Designing a minibinder for a streptococcal MarR regulator

The target is a MarR family transcriptional regulator from Streptococcus.

Target sequence: MEHEHIGVLIKMASLEFDRQSNNLLISENLTASQFKILKYLTLHPQASVRQIDLELFFGMTNPTVTGIIQNLEKKELITRQNHPVDRRSKVILLTEKAMTMHDKILETSNLIEAGFTNKLNPEEIALLRPLLIKLLKTQHEKVNKGGLNASQ

Starting binder sequence: LEEEKRVIRDVFNRNENLRKILEEISEKLLREMAKALEKKAGEIPHQSAANLMIRNLIVKGGFAIDPVKVHEALSKAFSESEAFKKLRERLRQ

This is the structural model for those sequences.
């Protein structure tokens, strides 16, 4: 393991994160993938998220995201609607049921994070965070900063 | 229900763009929005209250609003509303 490429170690850590997430989410009847999309929608304005936005943010294929969306619809946690201004595009809305889950979703997310990072002290986490962001910089910079569209 | 309607009016009157939206809200839609608050306000924070209003405006009201801009205004307005804070505390009991 000590001689594995950083990319392989990140992939292994990602799979471990998903496994731990799935274990904590059994009682919620959600998979890790369903939960991460539900959390994303919870943290964004109602009717502001398209399926393509999820594909780009999570690096997932269209069929993968479609399957997750269909499961969340079946659970009555989201609906799909035409965008209120650009009626050609579809946006994803949380249902009222899902809105009541707001605090629980964030609490569960914090528990998953704490369980995953519990072997790291705060100093190690502070060092790791910017390094991971640096590896992801061009992919997520716009989403986290409210749409930084710097052309270079 | 009258308290919930008053809260909605208080919130929407805190911002000029929200006030313009309020002027276009039918009494029927206002009642639906008030019912939604009555059911949910005790269980949700102000950001979700903003999203609850936006859902009603789009789905039930057919409003052509900018969801990002309206959410920002509503979240701020709900966070500043003592009427909403009192309603939420009462409903959590």
């Amino acid at each position: 393991m000590e001689h594995e490429h950083i990319g392989v170690l990140i992939k292994m850590a990602s799979l471990e994160f998903d496994r731990q997430s799935n274990n904590l989410l059994i009682s919620e009847n959600l998979t890790a993938s369903q939960f991460k999309i539900l959390k994303y929608l919870t943290l964004h304005p109602q009717a502001s998220v398209r399926q393509i936005d999820l594909e780009l943010f999570f690096g997932m294929t269209n069929p993968t995201v479609t399957g997750i969306i269909q499961n969340l619809e079946k659970k009555e946690l989201i609906t799909r609607q035409n965008h209120p201004v650009d009626r050609r595009s579809k946006v994803i809305l949380l249902t009222e049921k899902a809105m009541t889950m707001h605090d629980k979703i964030l609490e569960t997310s914090n528990l998953i994070e704490a369980g995953f990072t519990n072997k790291l002290n705060p100093e190690e986490i502070a060092l790791l965070r910017p390094l991971l962001i640096k590896l992801l910089k061009t992919q997520h910079e716009k989403v986290n900063k409210g749409g930084l569209n710097a052309s270079q | 229900l009258e308290e919930e309607k008053r809260v909605i009016r208080d919130v929407f009157n805190r911002n000029e763009n929200l006030r313009k939206i309020l002027e276009e809200i039918s009494e029927k839609l206002l009642r639906e929005m008030a019912k939604a608050l009555e059911k949910k306000a005790g269980e949700i924070p102000h950001q979700s209250a903003a999203n609850l209003m936006i859902r009603n405006l789009i789905v039930k009201g057919g409003f052509a609003i900018d969801p990002v801009k309206v959410h920002e205004a509503l979240s701020k307005a709900f966070s500043e509303s003592e009427a909403f804070k009192k309603l939420r505390e009462r409903l959590r009991q």

All structures and outcomes here are computed predictions, not experimental measurements.

Does changing the binder by Ser48Val reduce its affinity for the target?

Prediction: No, it raises the predicted affinity. Ser48, on the binder's fourth helix, only grazes the target's Met99 and His102, whereas valine rests against both. A small nonpolar side chain probably suits the methionine and the histidine ring better than a hydroxyl does. This variant becomes the reference, the best design so far, on which further changes are made and judged.

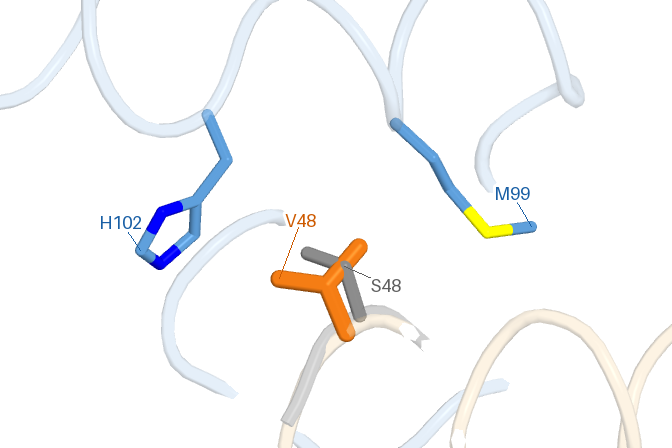
Ser48Val beside target Met99 and His102, with the old side chain gray, the new one orange and target residues blue. Dashes in these pictures mark polar contacts in a single prediction; some don't hold up in repeat predictions, and the text doesn't count them.

Does Asn51Tyr help, hurt or make no difference?

Prediction: It hurts greatly. In the reference, Asn51 on helix 4 hydrogen-bonds to the backbone of target His44 and Gln46 and lies against Pro45 and Gln46. With tyrosine, the binder cannot be placed reliably. The large ring likely cannot reproduce the amide's close fit to this target loop.

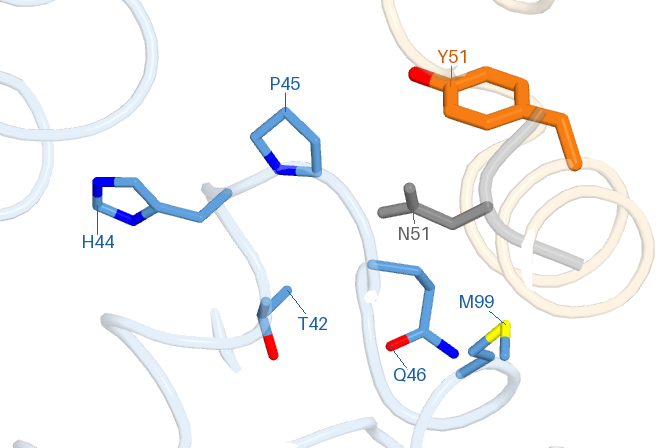
Asn51Tyr, overlaid on the reference pose, near target His44, Pro45 and Gln46.

How do Ile54Tyr and Arg55Ser together affect the thermodynamic favourability of binding?

Prediction: It drops sharply, and no dependable complex emerges. Both positions are on helix 4. Ile54 normally leans on target Gln46, while Arg55 hydrogen-bonds to target Thr79 and the Leu94 backbone and contacts Thr95 and Met99. Serine is probably too short to do this, and tyrosine may crowd the loop, but their effects cannot be separated.

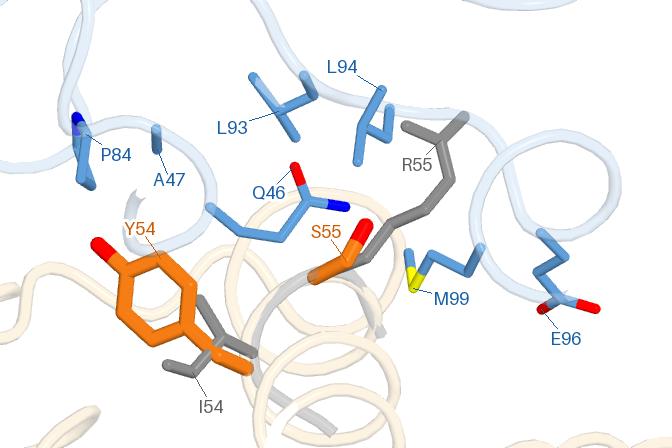
Ile54Tyr and Arg55Ser, overlaid on the reference pose, near target Gln46, Leu94 and Met99.

Is complex formation favoured or disfavoured by Leu52Met?

Prediction: Neither; it is about the same, and the reference stays. Leu52 on helix 4 touches target Glu96 and Met99. Methionine keeps only the Met99 contact, and binder Lys40 also loses touch with Glu96. Either hydrophobic side chain seems able to cover Met99.

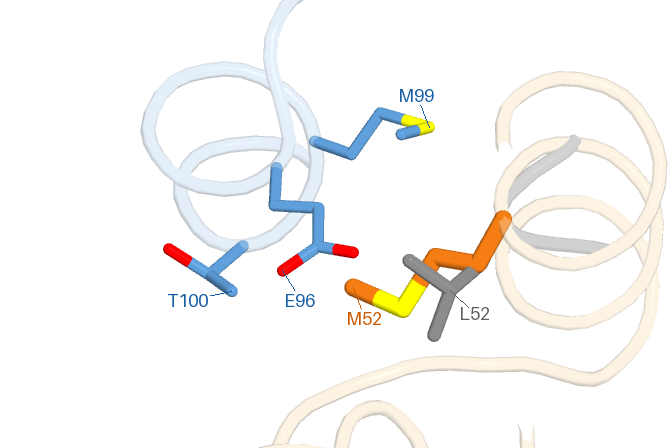
Leu52Met with target Glu96, Met99 and Thr100.

Do Glu43Leu and Ile65Leu reduce the binder's affinity?

Prediction: No, the modelled affinity stays roughly as it is, and the pair is not kept. Position 43 on helix 3 meets target Thr100 with either side chain, and loop position 65 only skims target Pro84 and Val85 before and after. Neither leucine appears to add anything.

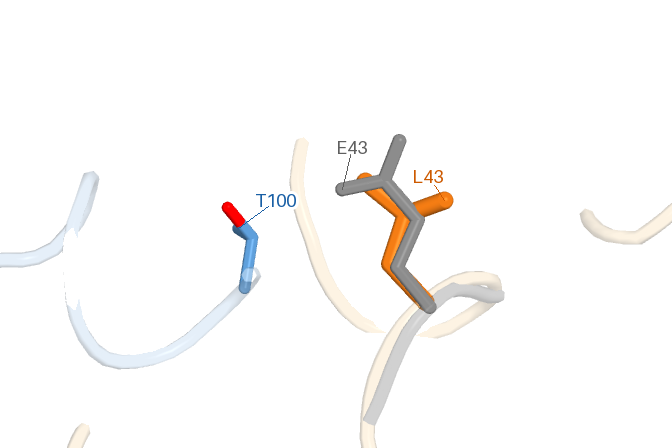
Glu43Leu beside target Thr100.

Is the pair Asn51Leu and Val59Gln helpful, harmful or neutral?

Prediction: Very harmful, leaving the binder's placement uncertain. Val59 on helix 4 has only marginal contact with target Gln81 and Leu93. Leucine is close to asparagine in size, but its side chain cannot hydrogen-bond to the target backbone. That makes position 51 a plausible cause, though Val59Gln may contribute.

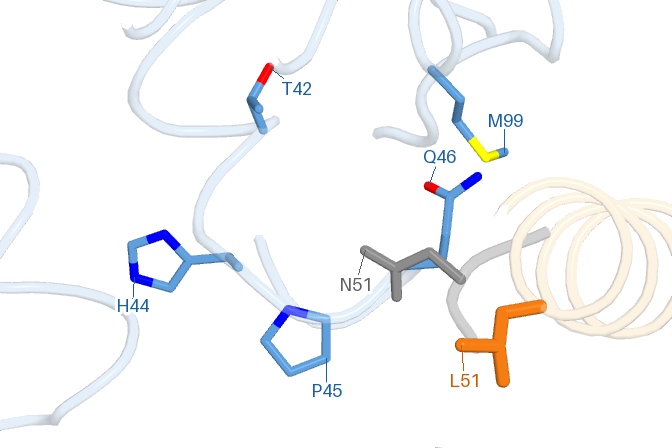
Asn51Leu, overlaid on the reference pose, near target His44, Pro45 and Gln46.

What happens to the favourability of binding with Glu43Phe and Ile58Glu?

Prediction: It falls steeply, with no trustworthy bound arrangement. In the reference, Glu43 meets target Thr100, and Ile58 on helix 4 sits against target Pro84. A charge beside that nonpolar proline ring could be costly, as could the bulk of phenylalanine at 43.

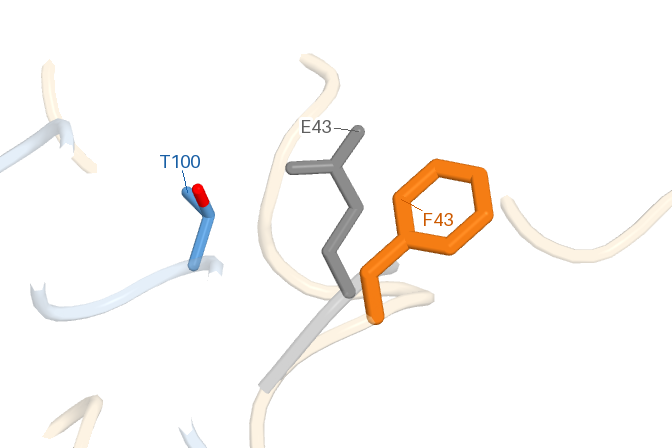
Glu43Phe, overlaid on the reference pose, beside target Thr100.

Do Lys40Asn and Val68Tyr favour or disfavour complex formation?

Prediction: They favour it. On helix 3, Lys40 lies against target Glu96 and Thr100; asparagine keeps the Thr100 contact and hydrogen-bonds to Glu96. On helix 5, Val68 scarcely reaches target Pro45 and Ser48, while the larger tyrosine settles against both. Binder Lys39 also gains a salt bridge to Glu96, and binder Pro67 trades target Pro84 for Ser48. Either change could explain the gain, and both enter the reference.

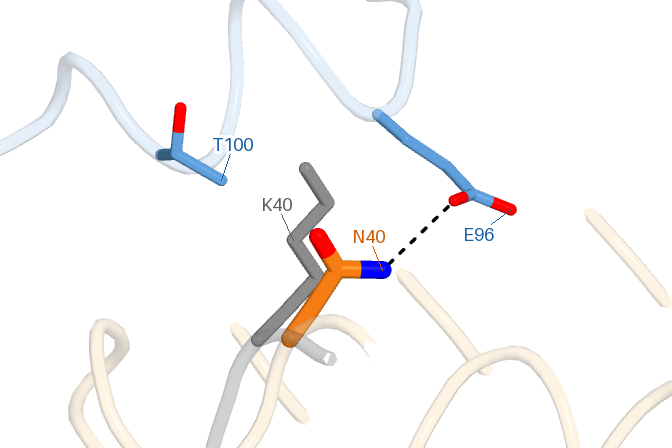
Lys40Asn with target Glu96 and Thr100.

Do Asn40Tyr and Glu43Leu lower affinity for the target?

Prediction: No, the computed affinity rises, and both are carried forward. Tyr40 gives up the hydrogen bond to target Glu96 and instead lies against Glu96 and Thr100. The salt bridge to Glu96 passes from binder Lys39 to Arg55, and binder Ile44 gains contact with target Met99. Position 43 hardly reaches Thr100 in either form, so the broad tyrosine ring is a plausible contributor, but it is not tested alone.

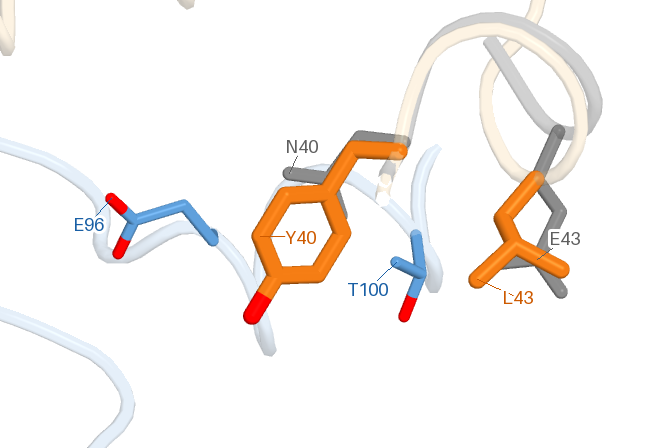
Asn40Tyr and Glu43Leu with target Glu96 and Thr100.

How would you rate Arg55Gln: helpful, harmful or neutral?

Prediction: Harmful. Glutamine keeps the hydrogen bond to the target's Leu94 backbone and the Met99 contact, and adds contact with Gln46. However, it loses the Thr79 hydrogen bond, the Thr95 contact and the Glu96 salt bridge. A shorter, uncharged amide apparently holds this patch less well, so arginine stays.

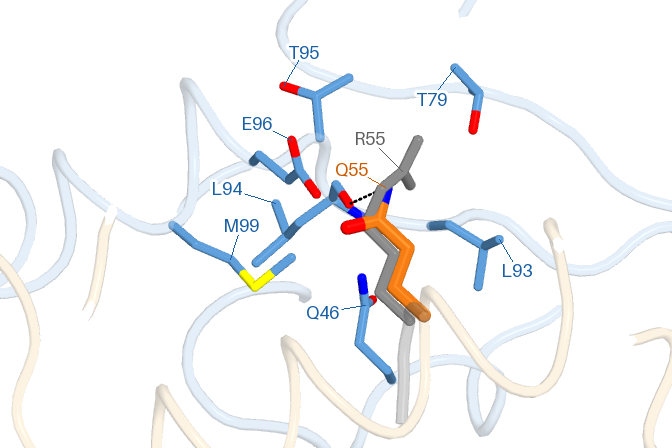
Arg55Gln among target Gln46, Thr79, Leu94, Glu96 and Met99.

How is the favourability of binding affected by Tyr68His?

Prediction: It is essentially unaffected. Histidine still rests on target Pro45 and Ser48, though it loses tyrosine's contact with Gly146. A smaller ring seems sufficient here, but the reference keeps tyrosine.

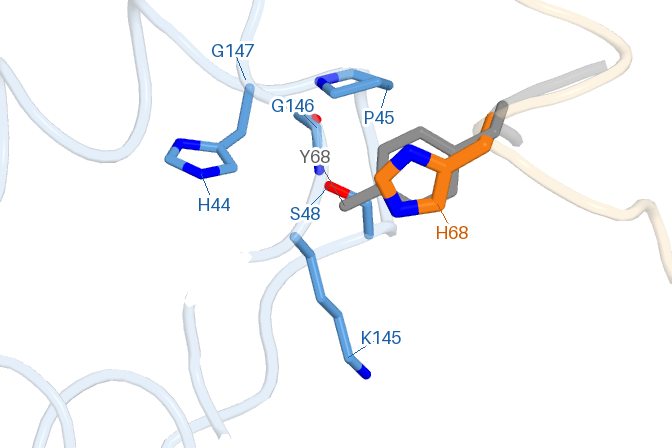
Tyr68His with target Pro45, Ser48 and Gly146.

Is complex formation favoured or disfavoured by Val48Asp?

Prediction: Strongly disfavoured, and the binder finds no reliable position. Valine covers target Met99 and His102. Aspartate would put a charge against the methionine, and the cost of stripping water from it probably exceeds that for the original, neutral serine.

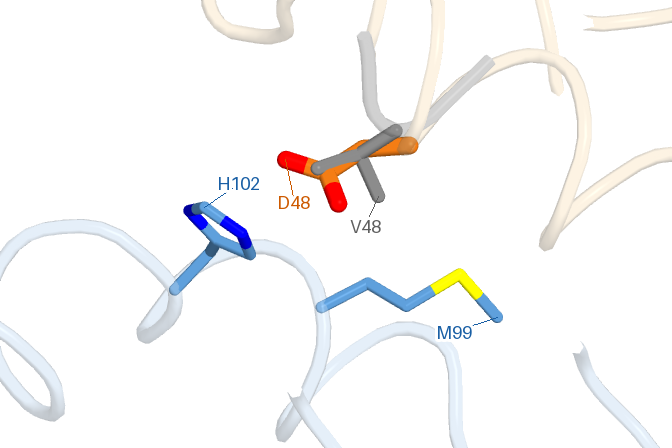
Val48Asp, overlaid on the reference pose, beside target Met99 and His102.

Do Tyr40Arg and Leu52His reduce the binder's affinity?

Prediction: Yes, the expected affinity is far lower. Arg40 forms a salt bridge with target Glu96 and still meets Thr100, while His52 keeps the Met99 contact and adds Glu96. These contacts alone do not explain the drop. Elsewhere, binder Ile44 loses target Met99 and Thr100, and Arg55 loses Thr95, suggesting that the pair disturbs the surrounding fit.

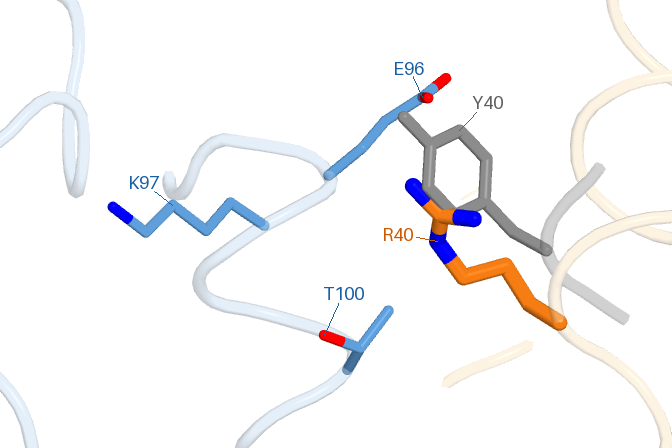
Tyr40Arg with target Glu96, Lys97 and Thr100.

Do Leu52Met and His71Trp help, hurt or make no difference?

Prediction: They hurt. His71 on helix 5 touches target Pro45 and Leu148, but tryptophan retains only Pro45. Met52 keeps target Met99 and adds Glu96, while binder Ile44, Pro45 and Arg55 lose contact with target Met99, His102 and Thr95, respectively. Leu52Met alone is about neutral in an earlier reference, which casts suspicion on the bulky tryptophan without settling the matter.

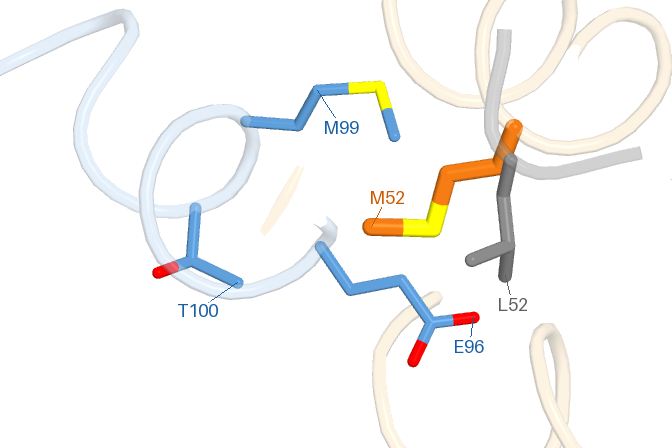
Leu52Met beside target Glu96, Met99 and Thr100.

How do Arg55Tyr and Pro67Ser affect the favourability of binding?

Prediction: It stays about level, and the reference is retained. Tyrosine loses arginine's hydrogen bonds and salt bridge but spreads across target Leu93, Leu94, Thr95, Glu96 and Met99. On helix 5, Ser67 keeps proline's contact with target Ser48, loses Ala47 and hydrogen-bonds to the Gln46 backbone. Binder Asn56 and Lys60 take up polar contacts with Glu96. Together, these gains may offset the missing arginine.

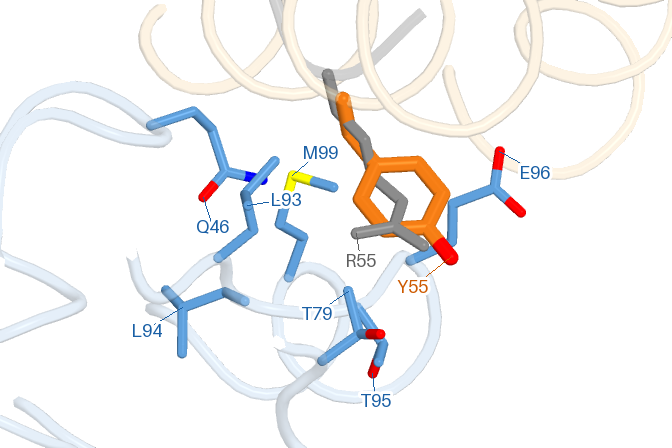
Arg55Tyr among target Thr79, Leu93, Leu94, Thr95, Glu96 and Met99.

Do Ile44His and Arg55Ile favour or disfavour complex formation?

Prediction: They disfavour it heavily, leaving no convincing bound structure. Ile44, in a binder loop, covers target Met99 and Thr100, where the more polar histidine may fit poorly. Isoleucine at 55 offers neither arginine's polar reach nor tyrosine's broad face. Either change, or both, could be responsible.

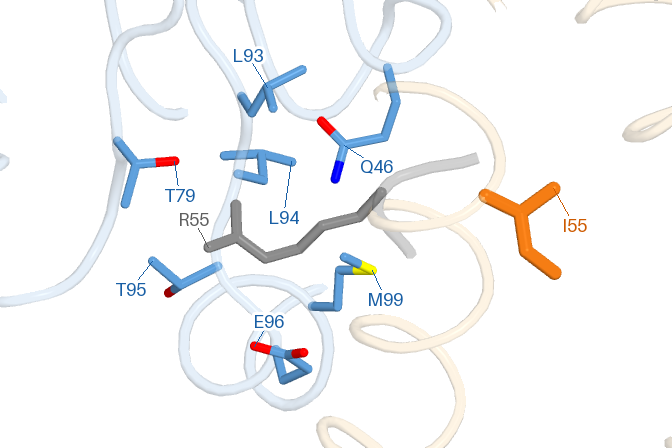
Arg55Ile, overlaid on the reference pose, near target Thr79, Leu94, Glu96 and Met99.

The best design overall carries Lys40Tyr, Glu43Leu, Ser48Val and Val68Tyr. It is predicted to be far better than the starting binder, and its interface is modelled with confidence.

Final binder sequence: LEEEKRVIRDVFNRNENLRKILEEISEKLLREMAKALEKYAGLIPHQVAANLMIRNLIVKGGFAIDPYKVHEALSKAFSESEAFKKLRERLRQ

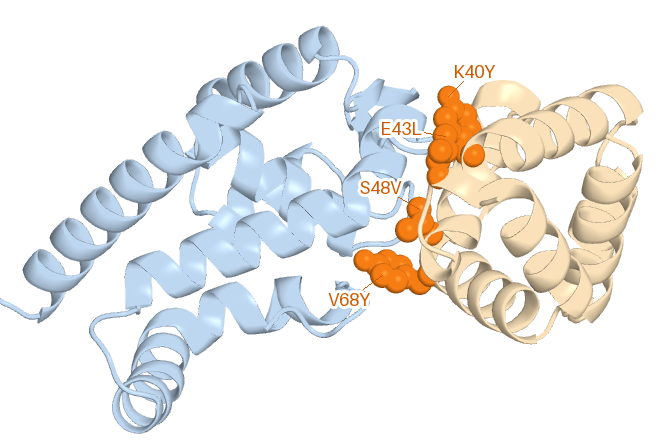
The final complex, with the target pale blue, the binder pale orange and side chains that differ from the start as orange spheres.

The predictions favour a binder that covers the target's Met99, Thr100 and His102 with largely nonpolar side chains: valine at 48, isoleucine at 44, proline at 45, leucine or methionine at 52, and tyrosine at 40, whose gain comes together with Leu43. At binder position 55 they favour arginine, which links target Thr79, Leu94 and Glu96, although tyrosine paired with Ser67 does about as well. Along the target loop from His44 to Ser48, they favour the binder's Asn51 for backbone hydrogen bonding, a tyrosine or histidine ring at 68, and the original His71.

The clearest things to avoid in the binder are aspartate at 48, tyrosine at 51 and glutamine at 55. Paired changes suggest, less firmly, avoiding short side chains at 55 and polar replacements for Ile44, Leu52 or Ile58.